Biochemist: A target methionine, with a binder loop folded around it, is the landmark of this site on a BlaI/MecI/CopY family transcriptional regulator from Eubacteriales.

The target sequence is: MAEIQLGVIEARYADMIWAHEPVTSSELVKMTAVEFNWKRTTAHNVLRRLIDKGLFRNENGVVTAVISRDEFYSMQSRQYVEDTFDGSLPAFLAAFMQGGKITADEAEEIRRMIDRAEE

The starting design, a 69-residue minibinder, is: SRRERRLRREIEKMARELRELLDEVPEDYEEFRDVLEAMIELLEKSTEDNYEKVLEVAYIIGFVFIERR

In silico complex, binder last:
Amino acid sequence: MAEIQLGVIEARYADMIWAHEPVTSSELVKMTAVEFNWKRTTAHNVLRRLIDKGLFRNENGVVTAVISRDEFYSMQSRQYVEDTFDGSLPAFLAAFMQGGKITADEAEEIRRMIDRAEE
Amino acid sequence: SRRERRLRREIEKMARELRELLDEVPEDYEEFRDVLEAMIELLEKSTEDNYEKVLEVAYIIGFVFIERR
Repeated sequence: MAEIQLGVIEARYADMIWAHEPVTSSELVKMTAVEFNWKRTTAHNVLRRLIDKGLFRNENGVVTAVISRDEFYSMQSRQYVEDTFDGSLPAFLAAFMQGGKITADEAEEIRRMIDRAEE
Repeated sequence: SRRERRLRREIEKMARELRELLDEVPEDYEEFRDVLEAMIELLEKSTEDNYEKVLEVAYIIGFVFIERR
């Protein structure tokens, strides 16, 4: 499984694309100009990098996801756990617990994820 | 298949380890306990038809904690 790593600006853009796909590259230029204060060349260059990494495709000016947001962040989590906790997600959660309680909002979000998976 | 057996073993191991962790959760960490119990239930109810989806959800939940810092 190929490792995909995103820089800060790449991750921000990817989240925007996942939230709006299918979306034209022209629309993305407008949105990134407003939300990120990006020039058109930046929007095009970062989009090309995301496509080269295999997250999105551009067909006739329409951008769609090749890898969903859920798939991508699941892969990132697995990679982090493999690198730091010998592949044990429970070991990671145990270490996280030492850092403090989770919020009710976080717990609700997680419960929603679980409910969606059981559907 | 070899992939299905690997996924099943991974799910079973994760569920066992989460149950062990559950025993160590402080009494006042109610939200964390609730999350662990829900994760364990998700894993234990999995079938060959959804092993990949169940693991995907488990790791996305892990990412929520990673993103929190």

How should I read the comparisons?

Structural biologist: Structures and binding effects alike are a prediction model's presumably sensible guesses, not measurements. Each candidate is compared with the parent, the best design so far. Replacements are always in the binder.

Biochemist: What does F63L do in helix 3?

Structural biologist: It is expected to hurt. F63 rests against target Y73, Q76 and S77, whereas the leucine candidate cannot be placed reliably. A flat ring may suit that surface better than a branched chain. The parent stays.

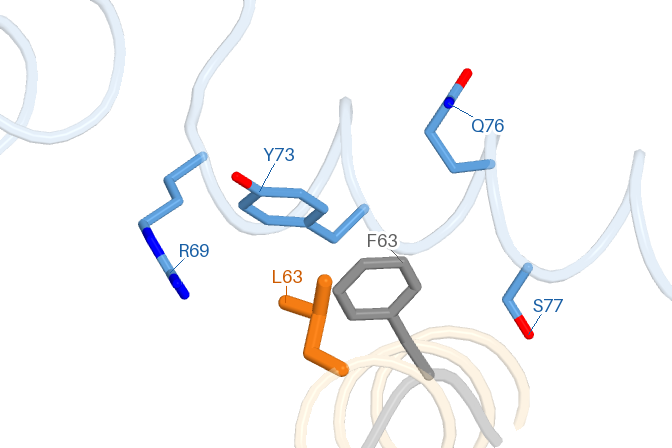
F63L, laid onto the parent's pose near target Y73, Q76 and S77, with the old side chain gray, the new one orange and target residues blue. Dashes in these pictures mark polar contacts in a single prediction; the description keeps to bonds found in a majority of the models.

Biochemist: And V57I with Y59T, on the same helix?

Structural biologist: That pair is expected to hurt badly. In the parent, V57 touches target A117, while Y59 lies against target S74, S77, R78 and L89 and makes a backbone hydrogen bond to S77. The candidate's pose is uncertain, and the two effects cannot be separated.

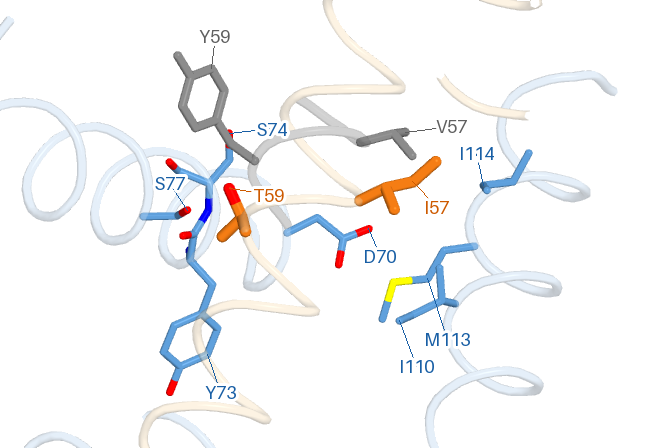
V57I and Y59T, laid onto the parent's pose near target S74, S77, M113 and I114.

Biochemist: How about L55R with R68V?

Structural biologist: Together they are expected to hurt. These helix 3 residues play different parts: L55 only grazes target S74 and R78, while R68 leans on target F96 and forms a salt bridge with E106. No dependable pose emerges, so neither replacement can be singled out.

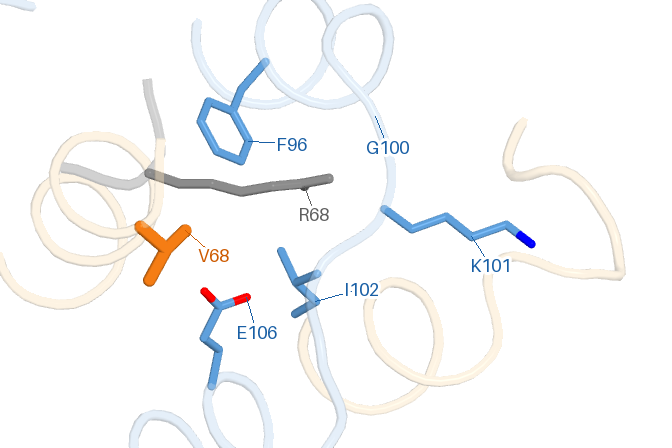
R68V beside target F96 and E106.

Biochemist: What happens with Y59L alone?

Structural biologist: It is expected to hurt severely, and leaves the binder's placement unresolved. Leucine presumably cannot cover the stretch from target S74 to L89 as tyrosine's broad ring does. The earlier threonine candidate is consistent with that reading.

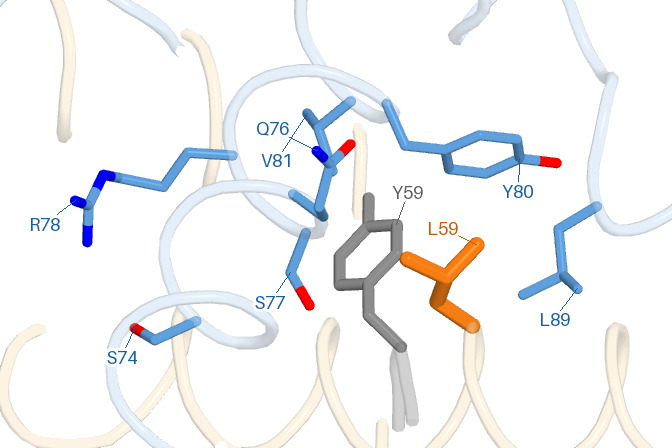
Y59L among target S74, S77, R78 and L89.

Biochemist: What about E31A, in helix 2?

Structural biologist: This is expected to help, and it becomes the parent. E31 touches target I102 and A107; alanine keeps only I102. Elsewhere, binder R69 gains packing and a hydrogen bond with target Y80, while the binder loop loses some contact with target G100 and K101. Removing a charge from beside nonpolar side chains may explain the gain.

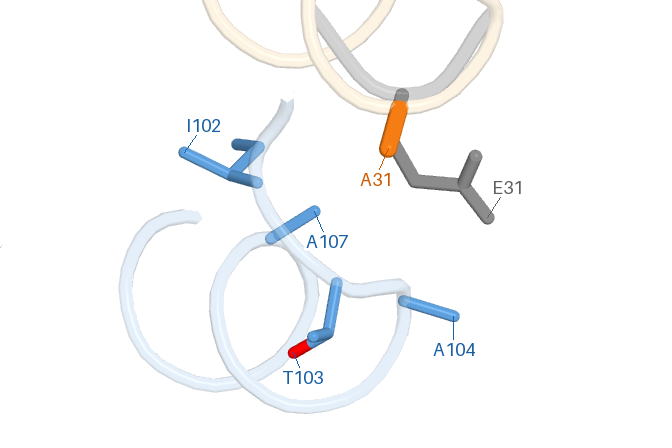
E31A near target I102 and A107.

Biochemist: How does I60L with R68L fare, in helix 3?

Structural biologist: The pair is expected to help greatly, and both join A31 in the parent. L60 keeps isoleucine's contacts with target D70 and M113 but leaves S74, which gains a backbone hydrogen bond from binder E56. L68 still meets target F96 and E106, without the salt bridge. Binder K53 also loses its salt bridge to target D70. This comparison alone cannot divide the credit.

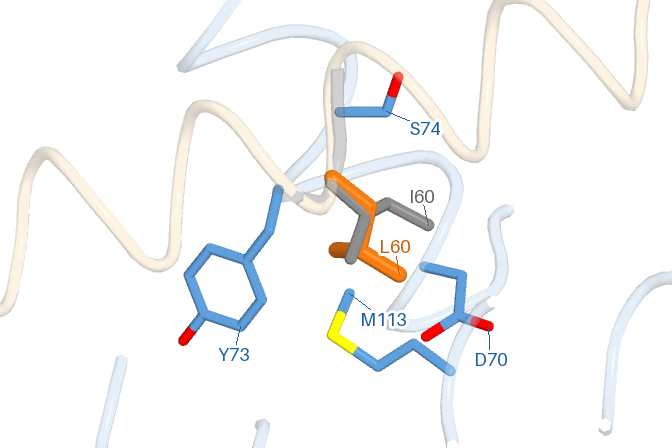
I60L with target D70, Y73, S74 and M113.

Biochemist: And L60I, keeping L68?

Structural biologist: The reversal is expected to hurt a great deal, which isolates the value of L60. Isoleucine again touches target S74 alongside D70 and M113, and binder Y59 loses target V81. Branching right beside the backbone may fit poorly here, and leucine generally favors helices more.

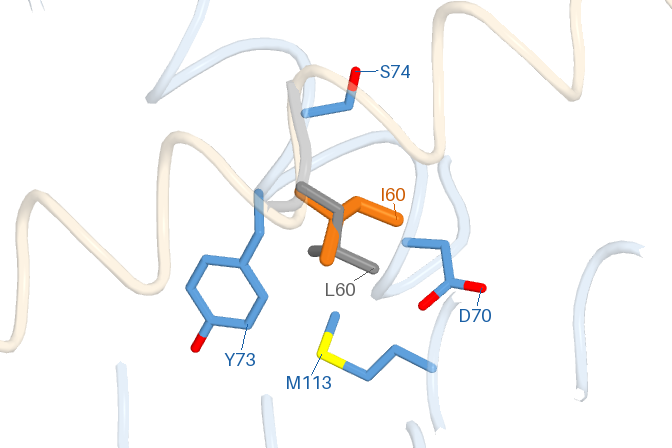
L60I with target D70, Y73, S74 and M113.

Biochemist: What of V35M in helix 2 with E56Q in helix 3?

Structural biologist: They are expected to hurt substantially. M35 keeps target I110 but trades A107 for L93. Q56 retains the backbone hydrogen bond to target S74 and removes a negative charge near target D70 and E71, but loses packing against E71. The binder loop also sheds contacts. Any relief from repulsion evidently doesn't rescue the pair, though either replacement could be responsible.

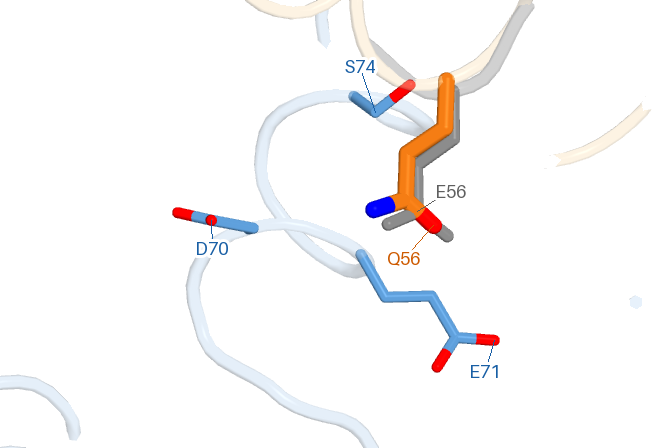
E56Q near target D70, E71 and S74.

Biochemist: What does L60Y do?

Structural biologist: Tyrosine is expected to hurt. It keeps target D70 and M113, adds Y73, and hydrogen-bonds to the target's R69. Meanwhile, binder Y59 loses target V81, so the larger ring may disturb its neighbor's fit.

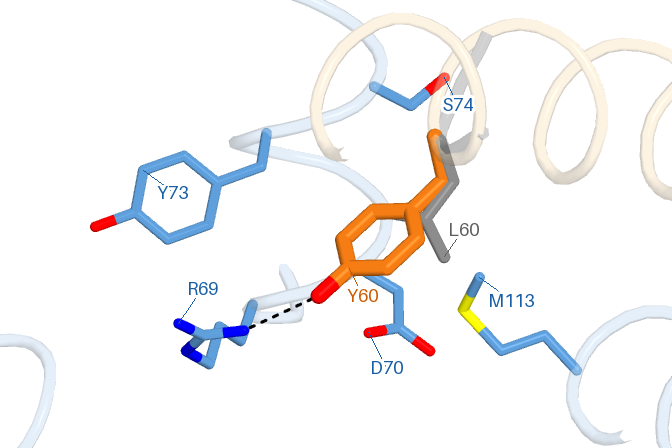
L60Y among target R69, D70, Y73 and M113.

Biochemist: And E17N, in helix 1?

Structural biologist: Little change is expected, so the parent keeps E17. Asparagine still rests on target P90 but gives up the hydrogen bond to S88, suggesting that this bond contributes little.

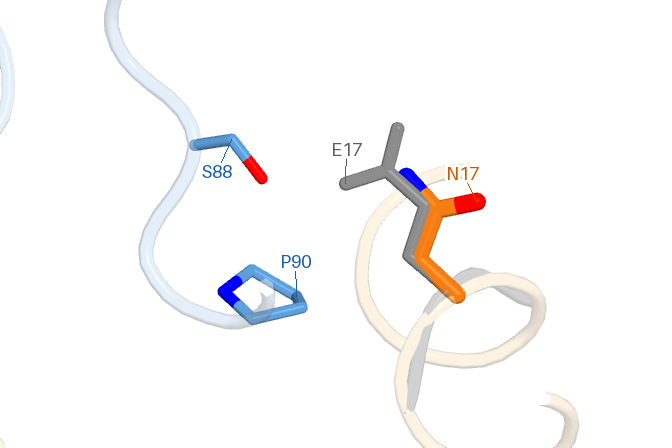
E17N beside target S88 and P90.

Biochemist: How does V64L compare, in helix 3?

Structural biologist: It is expected to hurt. Valine touches target I110 and M113, while leucine retains only M113. The compact side chain probably nests better between the two.

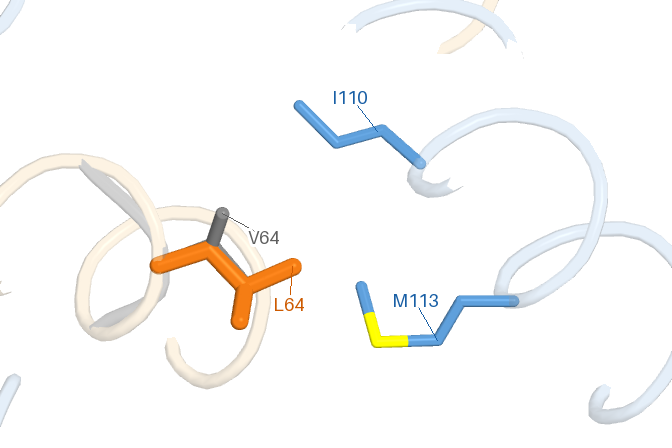
V64L with target I110 and M113.

Biochemist: What about A58V, on that helix?

Structural biologist: The expected effect is neutral, and A58 stays. Alanine just brushes target L89, while valine sits against it. Other contacts appear, including a hydrogen bond from binder Y29 to the backbone of target M97, our landmark methionine, but binder Y59 loses target V81. The changes may cancel.

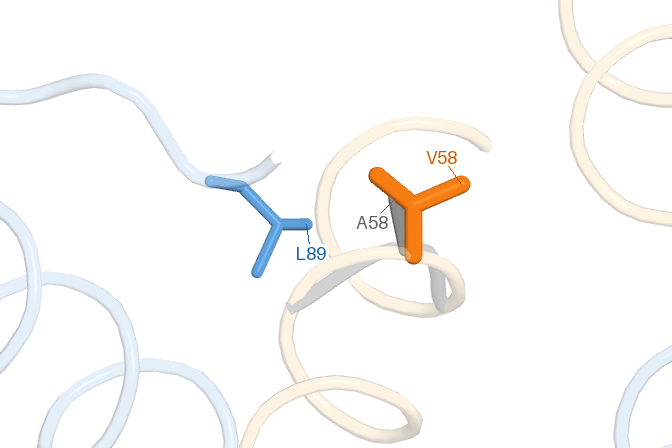
A58V next to target L89.

Biochemist: And F65A, further along?

Structural biologist: That is expected to hurt heavily. F65 fills a hydrophobic pocket lined by target F92, L93, F96, I102 and I110. Alanine reaches only F96, presumably leaving a cavity where the ring sits in the parent.

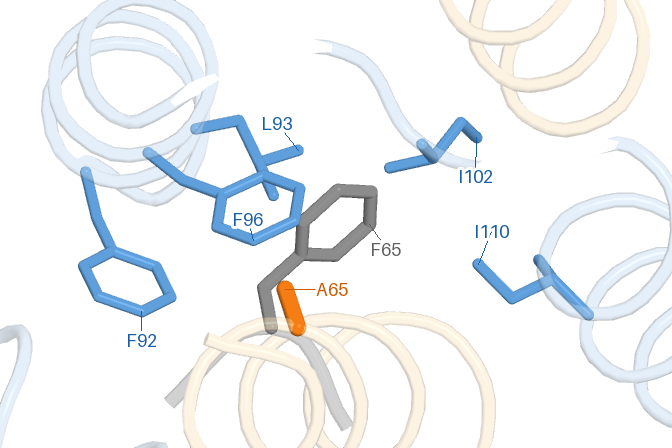
F65A among target F92, L93, F96, I102 and I110.

Biochemist: What is the prediction for V57Q?

Structural biologist: Glutamine is expected to hurt. Valine contacts target I114 and A117. Q57 keeps A117 and hydrogen-bonds to the backbone of target M113, but loses I114, as does binder L42. The bond from binder R69 to target Y80 also disappears. A polar contact seems a poor exchange for this nonpolar packing.

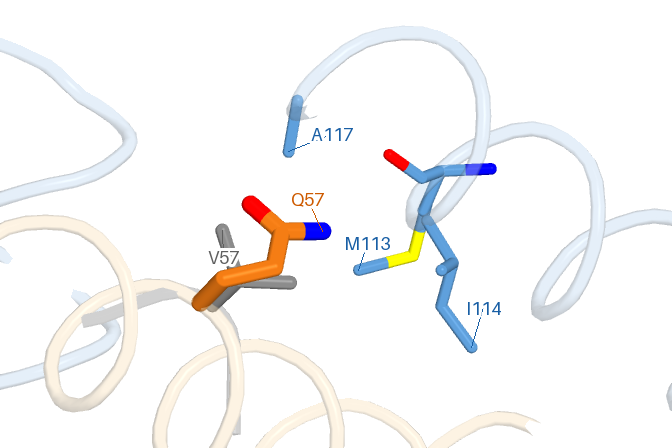
V57Q near target M113, I114 and A117.

Biochemist: And V57F together with L68H?

Structural biologist: This combination is expected to hurt considerably. F57 keeps target A117 but shifts from I114 to R116. H68 hydrogen-bonds to target E106 and loses F96. Each gives up a hydrophobic partner, a plausible cost, but their shares are unknown.

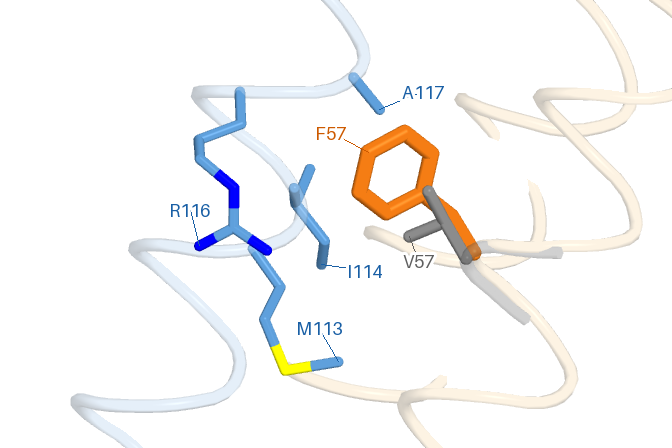
V57F with target I114, R116 and A117.

Biochemist: What does I61W do in helix 3?

Structural biologist: It is expected to hurt sharply. Isoleucine lies against target I110 and I114; tryptophan keeps I110 but exchanges I114 for L93. In binder helix 1, M14, E17 and L21 lose contacts with target P90, S88 and M97, respectively. The bulky ring may push the surrounding interface out of position.

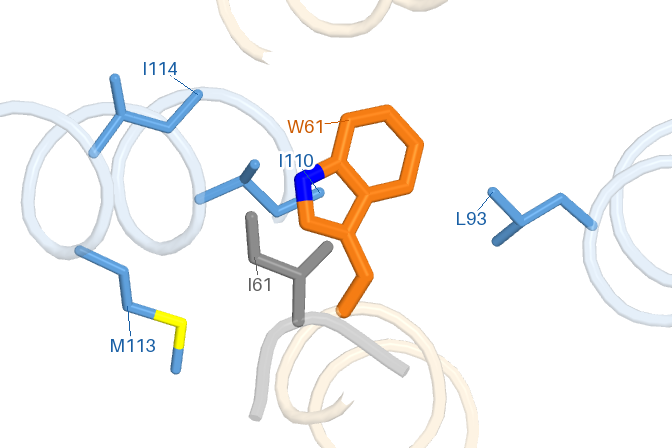
I61W among target L93, I110 and I114.

Biochemist: How about L60F?

Structural biologist: Phenylalanine is expected to hurt. It adds target Y73 to leucine's contacts with D70 and M113, yet binder Y59 loses target V81, as with isoleucine and tyrosine. The neutral A58V loses that contact too, so it cannot be the whole explanation. Leucine's shape seems to fit best.

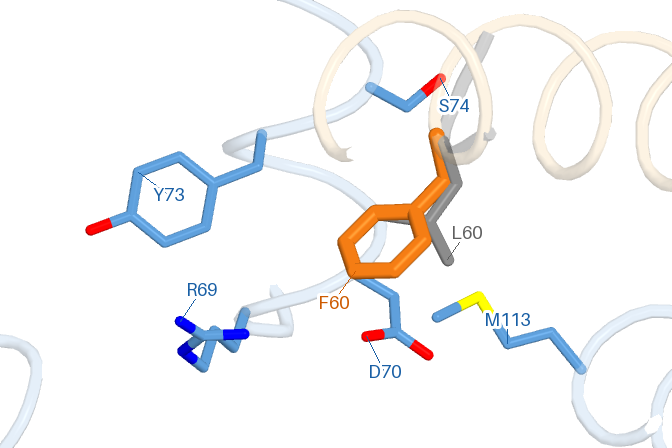
L60F beside target D70, Y73 and M113.

Biochemist: And F63H?

Structural biologist: No real difference is expected, and F63 remains. In this parent's setting, either ring touches target Y73, with a backbone hydrogen bond to target S77. Given the leucine result in the starting design, flatness may matter more here than hydrophobicity.

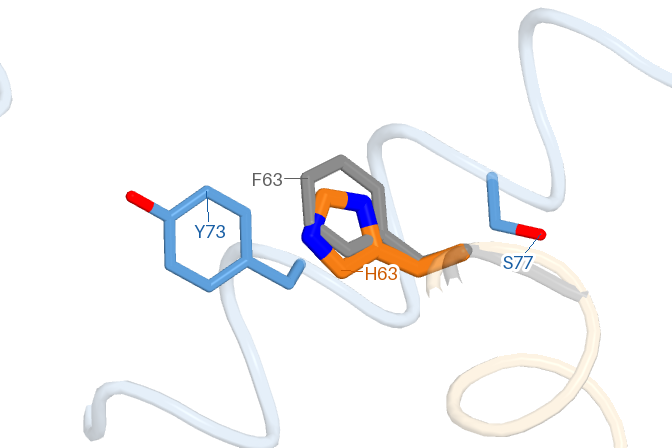
F63H near target Y73 and S77.

Biochemist: Which design comes out best overall?

Structural biologist: The one carrying E31A, I60L and R68L. Together they are expected to help greatly relative to the start, and the interface is predicted with confidence.

Its sequence is: SRRERRLRREIEKMARELRELLDEVPEDYEAFRDVLEAMIELLEKSTEDNYEKVLEVAYLIGFVFIELR

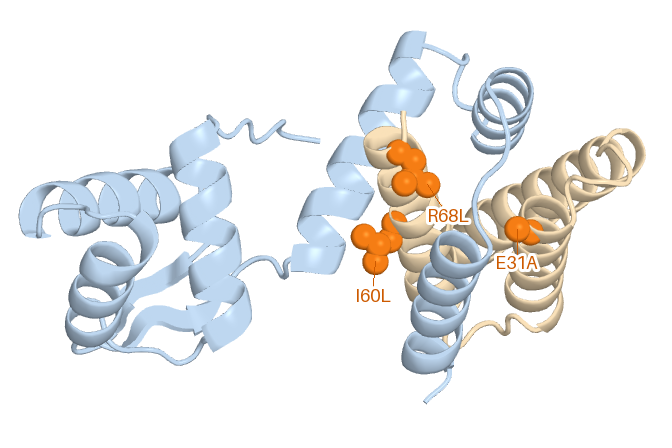
The whole final complex, with the target pale blue, the binder pale orange and the side chains changed by E31A, I60L and R68L as orange spheres.

Biochemist: So what does this target want from a binder?

Structural biologist: The predictions favor a closely fitted, largely hydrophobic face on binder helix 3. Its aromatic anchors are Y59, lying across target S74, S77, R78, V81 and L89, and F65, in the pocket around target F92 and F96. They favor leucine at binder position 60, a flat ring at 63, and modest aliphatic side chains at 57, 61 and 64, facing the target helix from I110 to A117.

Alanine is preferred to glutamate at binder position 31, beside target I102. Leucine is accommodated at 68, although its own contribution is never isolated. Binder helix 1 and the following loop cover target P90 through K101, including M97, with some latitude at binder position 17.

The predictions argue against shrinking the anchors, placing isoleucine or an aromatic ring at 60, enlarging 61 or 64, and trading nonpolar packing at 57 for a hydrogen bond.